Side-chain chemistry of a minibinder against a DUF1638 domain-containing protein

Target, a DUF1638 domain-containing protein: MVRRSKSARPQRRTVLPPTGHSLDDQSLTETGLAAPEKKVGRILLIACGALAREILTVKTRNGWDYMDLTCLPAILHIHPEKITQAVREAVEKHREVYNQIYVVYADCGTGGLLEVACKDLGVEMVKGPHCYSFFEGNDVFDARKEDETTAFYLTDFLARQFDAFIWKPMGLDRHPELRDMYFGNYTKVVYQAQLDDPDLTARAKNCADKMGLAFERRFTGYGDLETTMAQWALTAPTGGTPKKSD

Starting minibinder, 91 residues: MKKKEVDGFTLYITDIEKEDLEDILFNDLNNVLESNGVVVFQLNGFYYAFALFYDKKGELGILKKMIPFSISKEELEKIAEKMKEKVKELE

The site centred on a largely helical stretch of the target from Ile166 to Tyr186. It offered nonpolar side chains (Met170, Leu178, Met181), tyrosines (Tyr182, Tyr186) and polar groups (Arg174, His175, Glu177, Asn185), with Tyr132, Phe152, Tyr153 and the His79 loop also within reach. The binder faced it with its first helix, several strands and their connecting loops. All structures and outcomes here are model predictions, and experiments might show otherwise. Each mutant was made from the running best, initially the starting design, and compared with it.

1. Predicted binding after L21E + I62A + K64H was sharply reduced. Leu21, in the binder's first helix, had rested against the target's Leu178, and the charged glutamate found no lasting partner. On strand 6, Ala62 still reached the target's Met181, but His64 only grazed the site, where lysine had hydrogen-bonded to the Met181 backbone and to Asn185. Losing both nonpolar contact and hydrogen bonds probably explained the drop, and the starting design was kept.

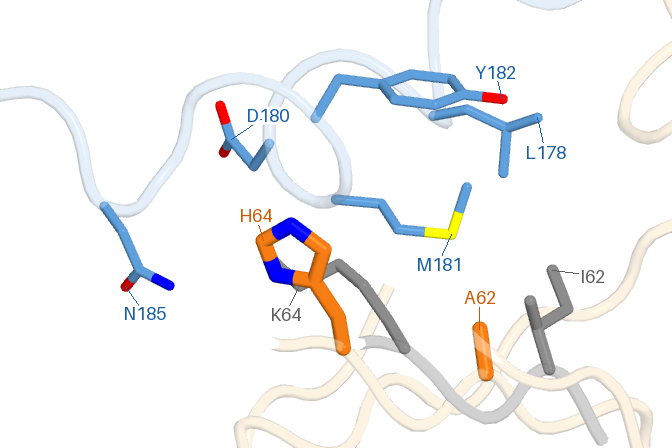
K64H and I62A near the target's Met181, Tyr182 and Asn185, with old side chains in gray, new ones in orange and target residues in blue. Dashes in these pictures mark polar contacts in a single prediction; the text goes by what most predictions agree on, which may be fewer bonds.

2. The M1W + I62L + M66S mutant was predicted to bind less tightly than the running best. The binder's flexible Met1 had lain across the target's Glu177, Leu178 and Met181, whereas the rigid tryptophan ring met only Leu178. Leu62 preserved the contact with Met181. Ser66, on strand 6, formed a hydrogen bond to Asn185 but no longer covered Tyr186. The new bond apparently did not repay the lost surface, and the mutant was dropped.

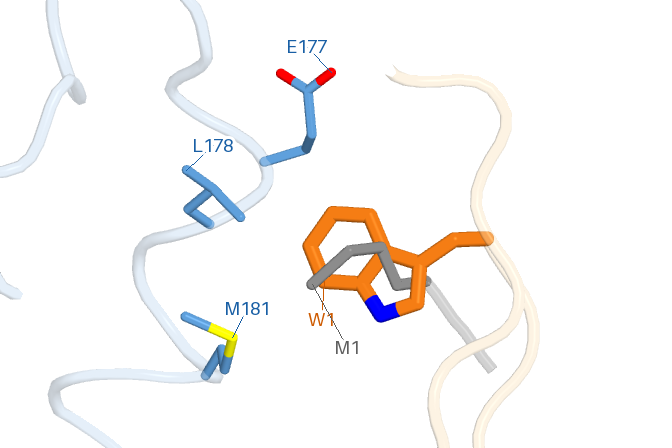
M1W beside the target's Glu177, Leu178 and Met181.

3. For predicted binding, M1Y + N44W + K64I was strongly detrimental. The binder's loop residue Asn44 had sat against the target's Tyr132, Phe152 and Tyr153, hydrogen-bonding to Tyr132 and the Tyr153 backbone. Tryptophan kept a bond to Tyr132 through its own backbone but lay against Leu158, Phe165 and Ile166 instead. Ile64 touched Met181 without lysine's hydrogen bonds, and Tyr1 only brushed the target. New hydrophobic contact seemed a poor exchange for well-placed polar groups, so nothing was retained.

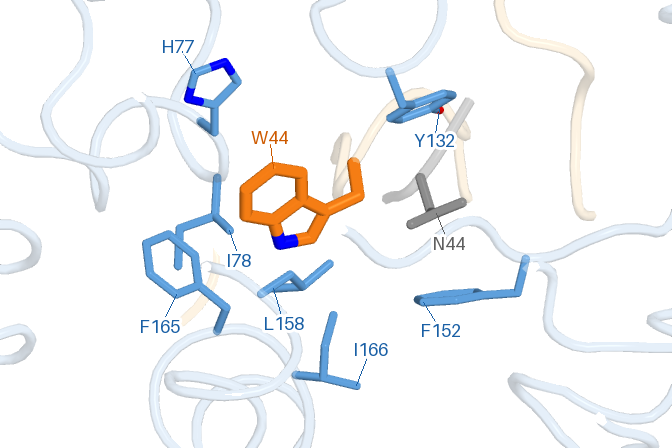
N44W among the target's Tyr132, Phe152, Leu158, Phe165 and Ile166.

4. Swapping in Y12I + I24N + N44I left a much weaker binder in the prediction. Ile12, on the binder's strand 2, still met the target's Met181. In helix 1, Ile24 had fitted against Met170, Gly171 and Arg174, and asparagine replaced that fit with a hydrogen bond to Arg174. Ile44 stayed near Tyr132 and Phe152, but its side chain could not form the hydrogen bonds of Asn44. The rejected mutant suggested that polar and nonpolar groups had each been put where the other belonged.

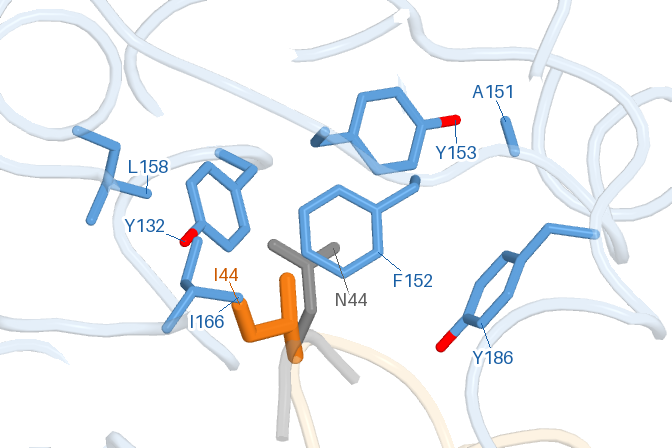
N44I near the target's Tyr132, Phe152, Tyr153 and Ile166.

5. Computed binding after F41L + F46P + Y48F was essentially unchanged. Leu41, on the binder's strand 4, lost the contact phenylalanine had made with the target's Met170. On strand 5, Pro46 still leaned on Tyr186. Phe48 lacked the hydroxyl that had bonded to Tyr186 and the Tyr182 backbone, but its ring lay against Asn185 and Tyr186. Those hydrogen bonds therefore looked dispensable, and the running best stood.

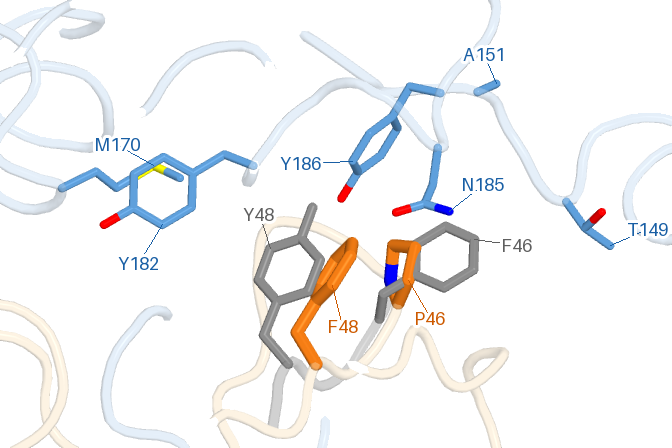
Y48F and F46P beside the target's Tyr182, Asn185 and Tyr186.

6. The Y12H + L29F + F69Y mutant was expected to bind about as tightly as the running best. The binder's His12 maintained contact with the target's Met181. In the loop after helix 1, Phe29 kept leucine's contact with Pro169 and extended to Ile78, while Tyr69 left the patch of Cys108, Gly109 and His130 that phenylalanine had occupied. The gain and loss may have cancelled, or both may have mattered little. None of the mutations was carried forward.

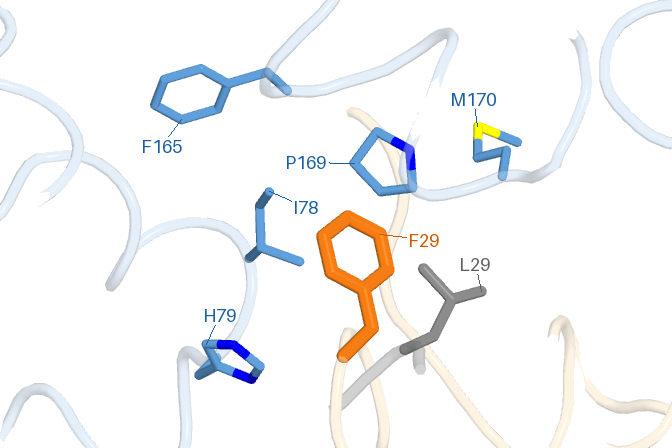
L29F near the target's Ile78, His79 and Pro169.

7. In the model, D20R + F41Y + I62Q was highly detrimental to binding. Asp20, in the binder's helix 1, had hydrogen-bonded to the target's His175, and the longer, oppositely charged arginine paired with Glu177 instead. Tyr41 met Tyr182 rather than Met170, and Gln62 placed a polar amide against Met181. The binder's Ile16 also lost His175, and Ile24 picked up new neighbours. This reshuffling of contacts may have outweighed the new salt bridge, and the mutant was discarded.

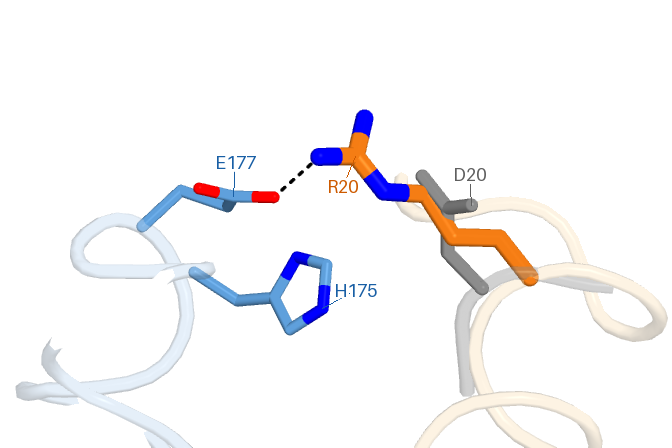
D20R with the target's His175 and Glu177, the old binder superimposed on the new pose.

8. Introducing K3D + I16V + L43K gave a weaker predicted binder. The binder's position 3 made no lasting contact in either form, and Val16 kept isoleucine's contacts with the target's His175, Glu177 and Leu178. The clearest change was on strand 4, where Leu43 had nestled among Phe152, Ile166 and Met170. Lysine left this cluster and only skimmed Tyr186. A charge was probably unwelcome in such nonpolar surroundings, and the running best was kept.

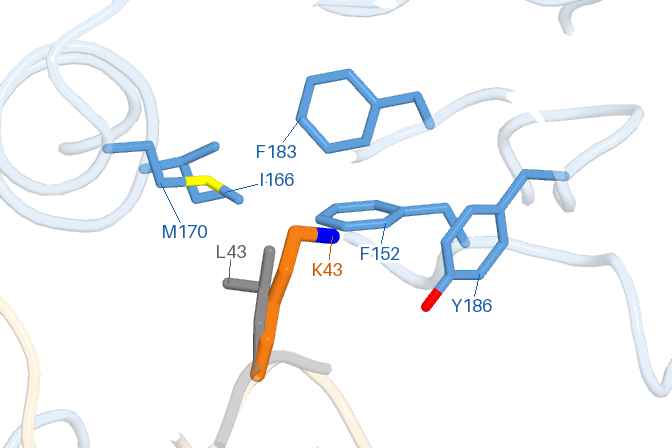
L43K near the target's Phe152, Ile166, Met170 and Tyr186.

9. Predicted binding after I16V + I24V + L43K fell steeply. This time the binder's Val16 reached only the target's Glu177, and Lys43 touched only Met170. Val24, one carbon shorter than isoleucine, kept Gly171 but lost Met170 and Arg174, and the bond from Asp20 to His175 disappeared. The drop exceeded that of mutant 8, which carried K3D in place of I24V, hinting that the full reach of Ile24 mattered. This mutant was also set aside.

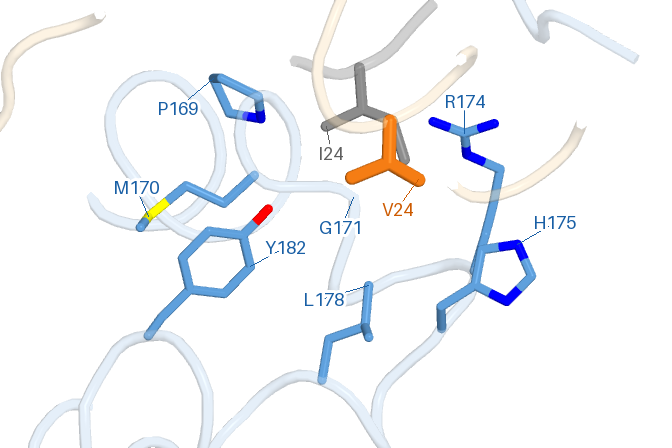
I24V facing the target's Met170, Gly171 and Arg174.

10. The D28N + F46H + Y48F mutant was predicted to bind more tightly than the running best. At the binder's position 46, histidine preserved the ring contact with the target's Tyr186 and added hydrogen bonds to that residue and to the Thr149 backbone. Phe48 lay against Tyr182 and Tyr186, while Asn28, in helix 1, gave up aspartate's salt bridge to Arg174. Since Y48F had also appeared in the neutral mutant 5, the polar ring of His46 was a plausible source of the gain, though it was never tested alone. All three mutations entered the new running best.

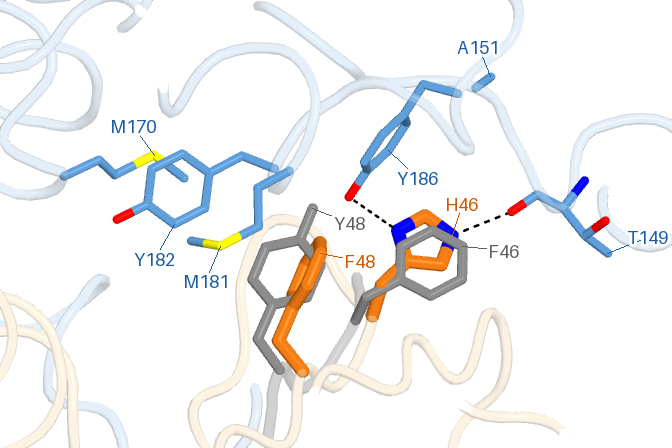
Y48F and F46H near the target's Thr149, Tyr182 and Tyr186.

11. For modelled binding, N31D + F41R + F69E was neutral. The binder's loop residue Asn31 had touched the target's Pro80 and bonded to the Ile78 backbone, whereas aspartate sat close to the like charge of Glu81. Arg41 largely gave up phenylalanine's contact with Tyr182. Glu69 gained a hydrogen bond to His130, where Phe69 had by now had no stable partner. That bond may have offset the losses, or these positions may simply have been forgiving. The running best did not change.

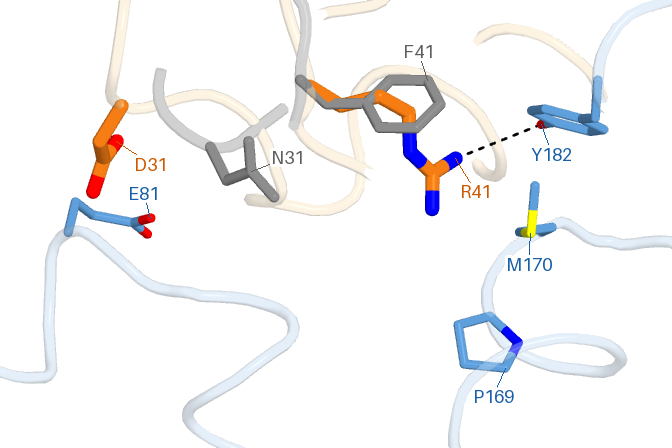
N31D and F41R near the target's Glu81, Pro169 and Tyr182, with the old binder overlaid on the new pose.

12. Swapping in L43I + K64Q + M66F produced a stronger binder in the prediction. The binder's Ile43 remained against the target's Phe152 and let go of Met170, which Phe41 now touched. Gln64 retained lysine's hydrogen bonds to the Met181 backbone and Asn185, without the charge. Phe66 covered Asn185 and Tyr186 as methionine had, perhaps more snugly with its flat ring, and Pro68 gained contact with Thr150. The contacts did not single out a cause, and all three mutations passed into the new running best.

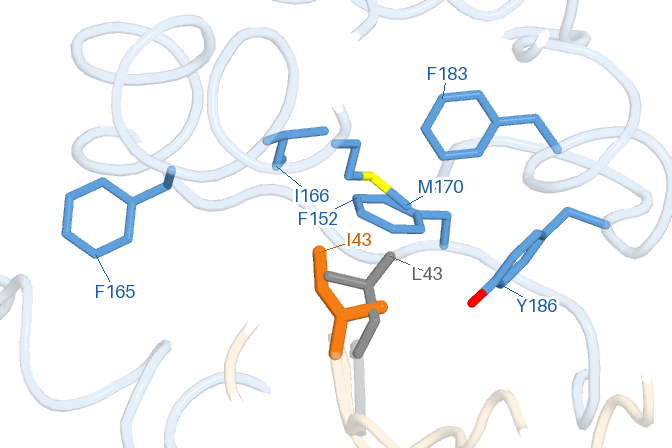
L43I among the target's Phe152, Ile166 and Met170.

13. Computed binding after I16A + D20A + N31F was reduced. The binder's Ile16 had spanned the target's His175, Glu177 and Leu178, and Asp20 had bonded to His175. Neither alanine reached the target, and Phe31 found no partner where asparagine had grazed Glu81. The binder settled into a different position, with Ile24 moving from Met170 and Gly171 to His175 and Leu178. The trimmed side chains had probably helped to seat helix 1, and the mutant was not kept.

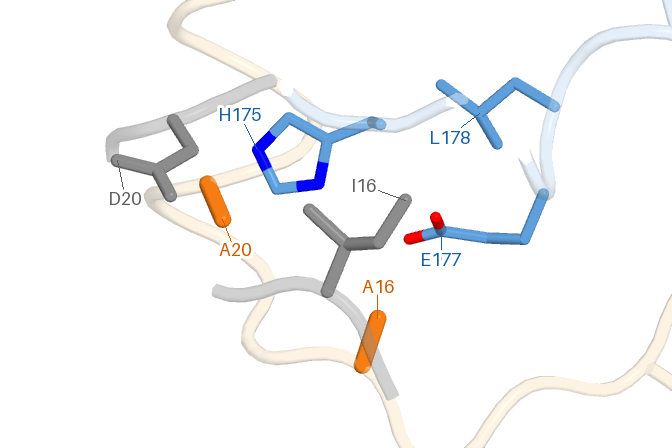
I16A and D20A opposite the target's His175, Glu177 and Leu178.

14. The D20E + L29Q + F66M mutant was expected to bind less tightly than the running best. The binder's Glu20 kept the bond to the target's His175 and added a salt bridge to Arg174. Gln29, however, abandoned leucine's nonpolar contacts with Pro169 and Met170. Met66 still lay on Asn185 and Tyr186, but Gln64 lost its bond to Asn185 and Pro68 left Thr150. As in mutant 7, an added salt bridge apparently could not cover losses elsewhere, and the running best stayed.

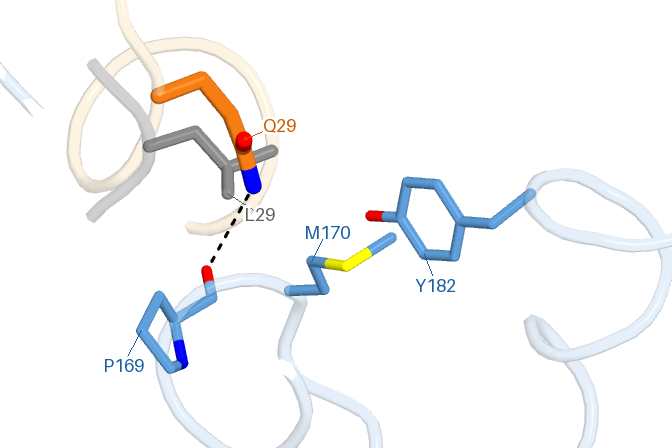
L29Q near the target's Pro169, Met170 and Tyr182.

15. For predicted binding, I24Y + N28H + F66L was severely detrimental. The binder's Tyr24 hydrogen-bonded to the target's Arg174 and reached His175 but lost Met170, as asparagine and valine had at this position. His28, like Asn28, made only glancing contact. Leu66 kept the same neighbours as phenylalanine, while Leu29 lost Met170 and Ile43 lost Phe152. The bulky tyrosine may have disturbed the fit around Met170, and the mutant was rejected.

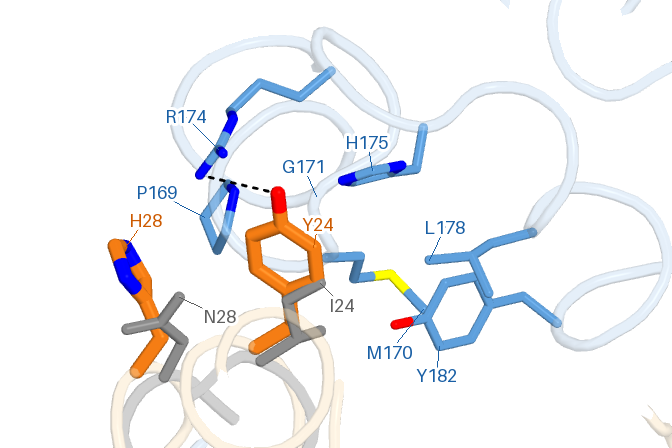
I24Y and N28H near the target's Pro169, Met170, Arg174 and His175.

The best design overall was mutant 12, which carried D28N + L43I + F46H + Y48F + K64Q + M66F. It was predicted to bind far better than the starting design, and its interface was modelled with confidence.

Final sequence: MKKKEVDGFTLYITDIEKEDLEDILFNNLNNVLESNGVVVFQINGHYFAFALFYDKKGELGILQKFIPFSISKEELEKIAEKMKEKVKELE

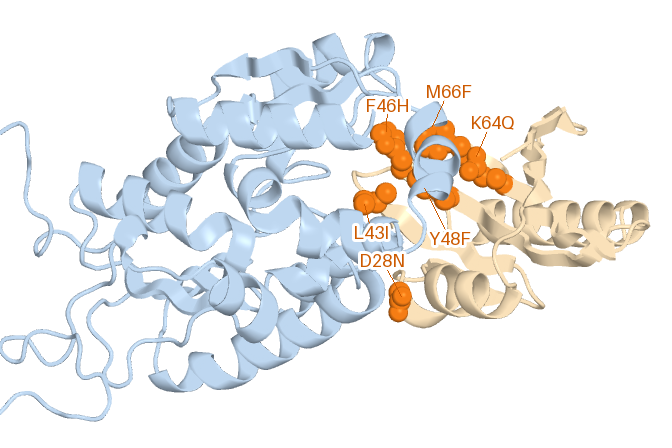
The final complex, with the target in pale blue, the binder in pale orange and the side chains that differ from the start as orange spheres.

Because mutations always came in groups, the preferences of this target remained inferences. The predictions favored a nonpolar binder surface with side chains of matching size: Ile24 against the target's Met170 and Gly171, Ile16 and Leu21 at Leu178, leucine or isoleucine at position 43 against Phe152, and a hydrophobic residue at position 29 over Pro169. Around the target's Tyr182, Asn185 and Tyr186 they favored rings, namely the binder's His46, Phe48 and Phe66.

The favored hydrogen bonds ran from the binder's Asp20 to His175, Asn44 to Tyr132 and the Tyr153 backbone, His46 to Tyr186 and the Thr149 backbone, and Gln64 to Asn185 and the Met181 backbone. Binder positions 31 and 69 looked comparatively tolerant. The predictions argued against charges at binder positions 21 and 43, hydrophobic replacements for Asn44, smaller, larger or polar substitutes for Ile24, and giving up a close nonpolar fit to gain a hydrogen bond or salt bridge.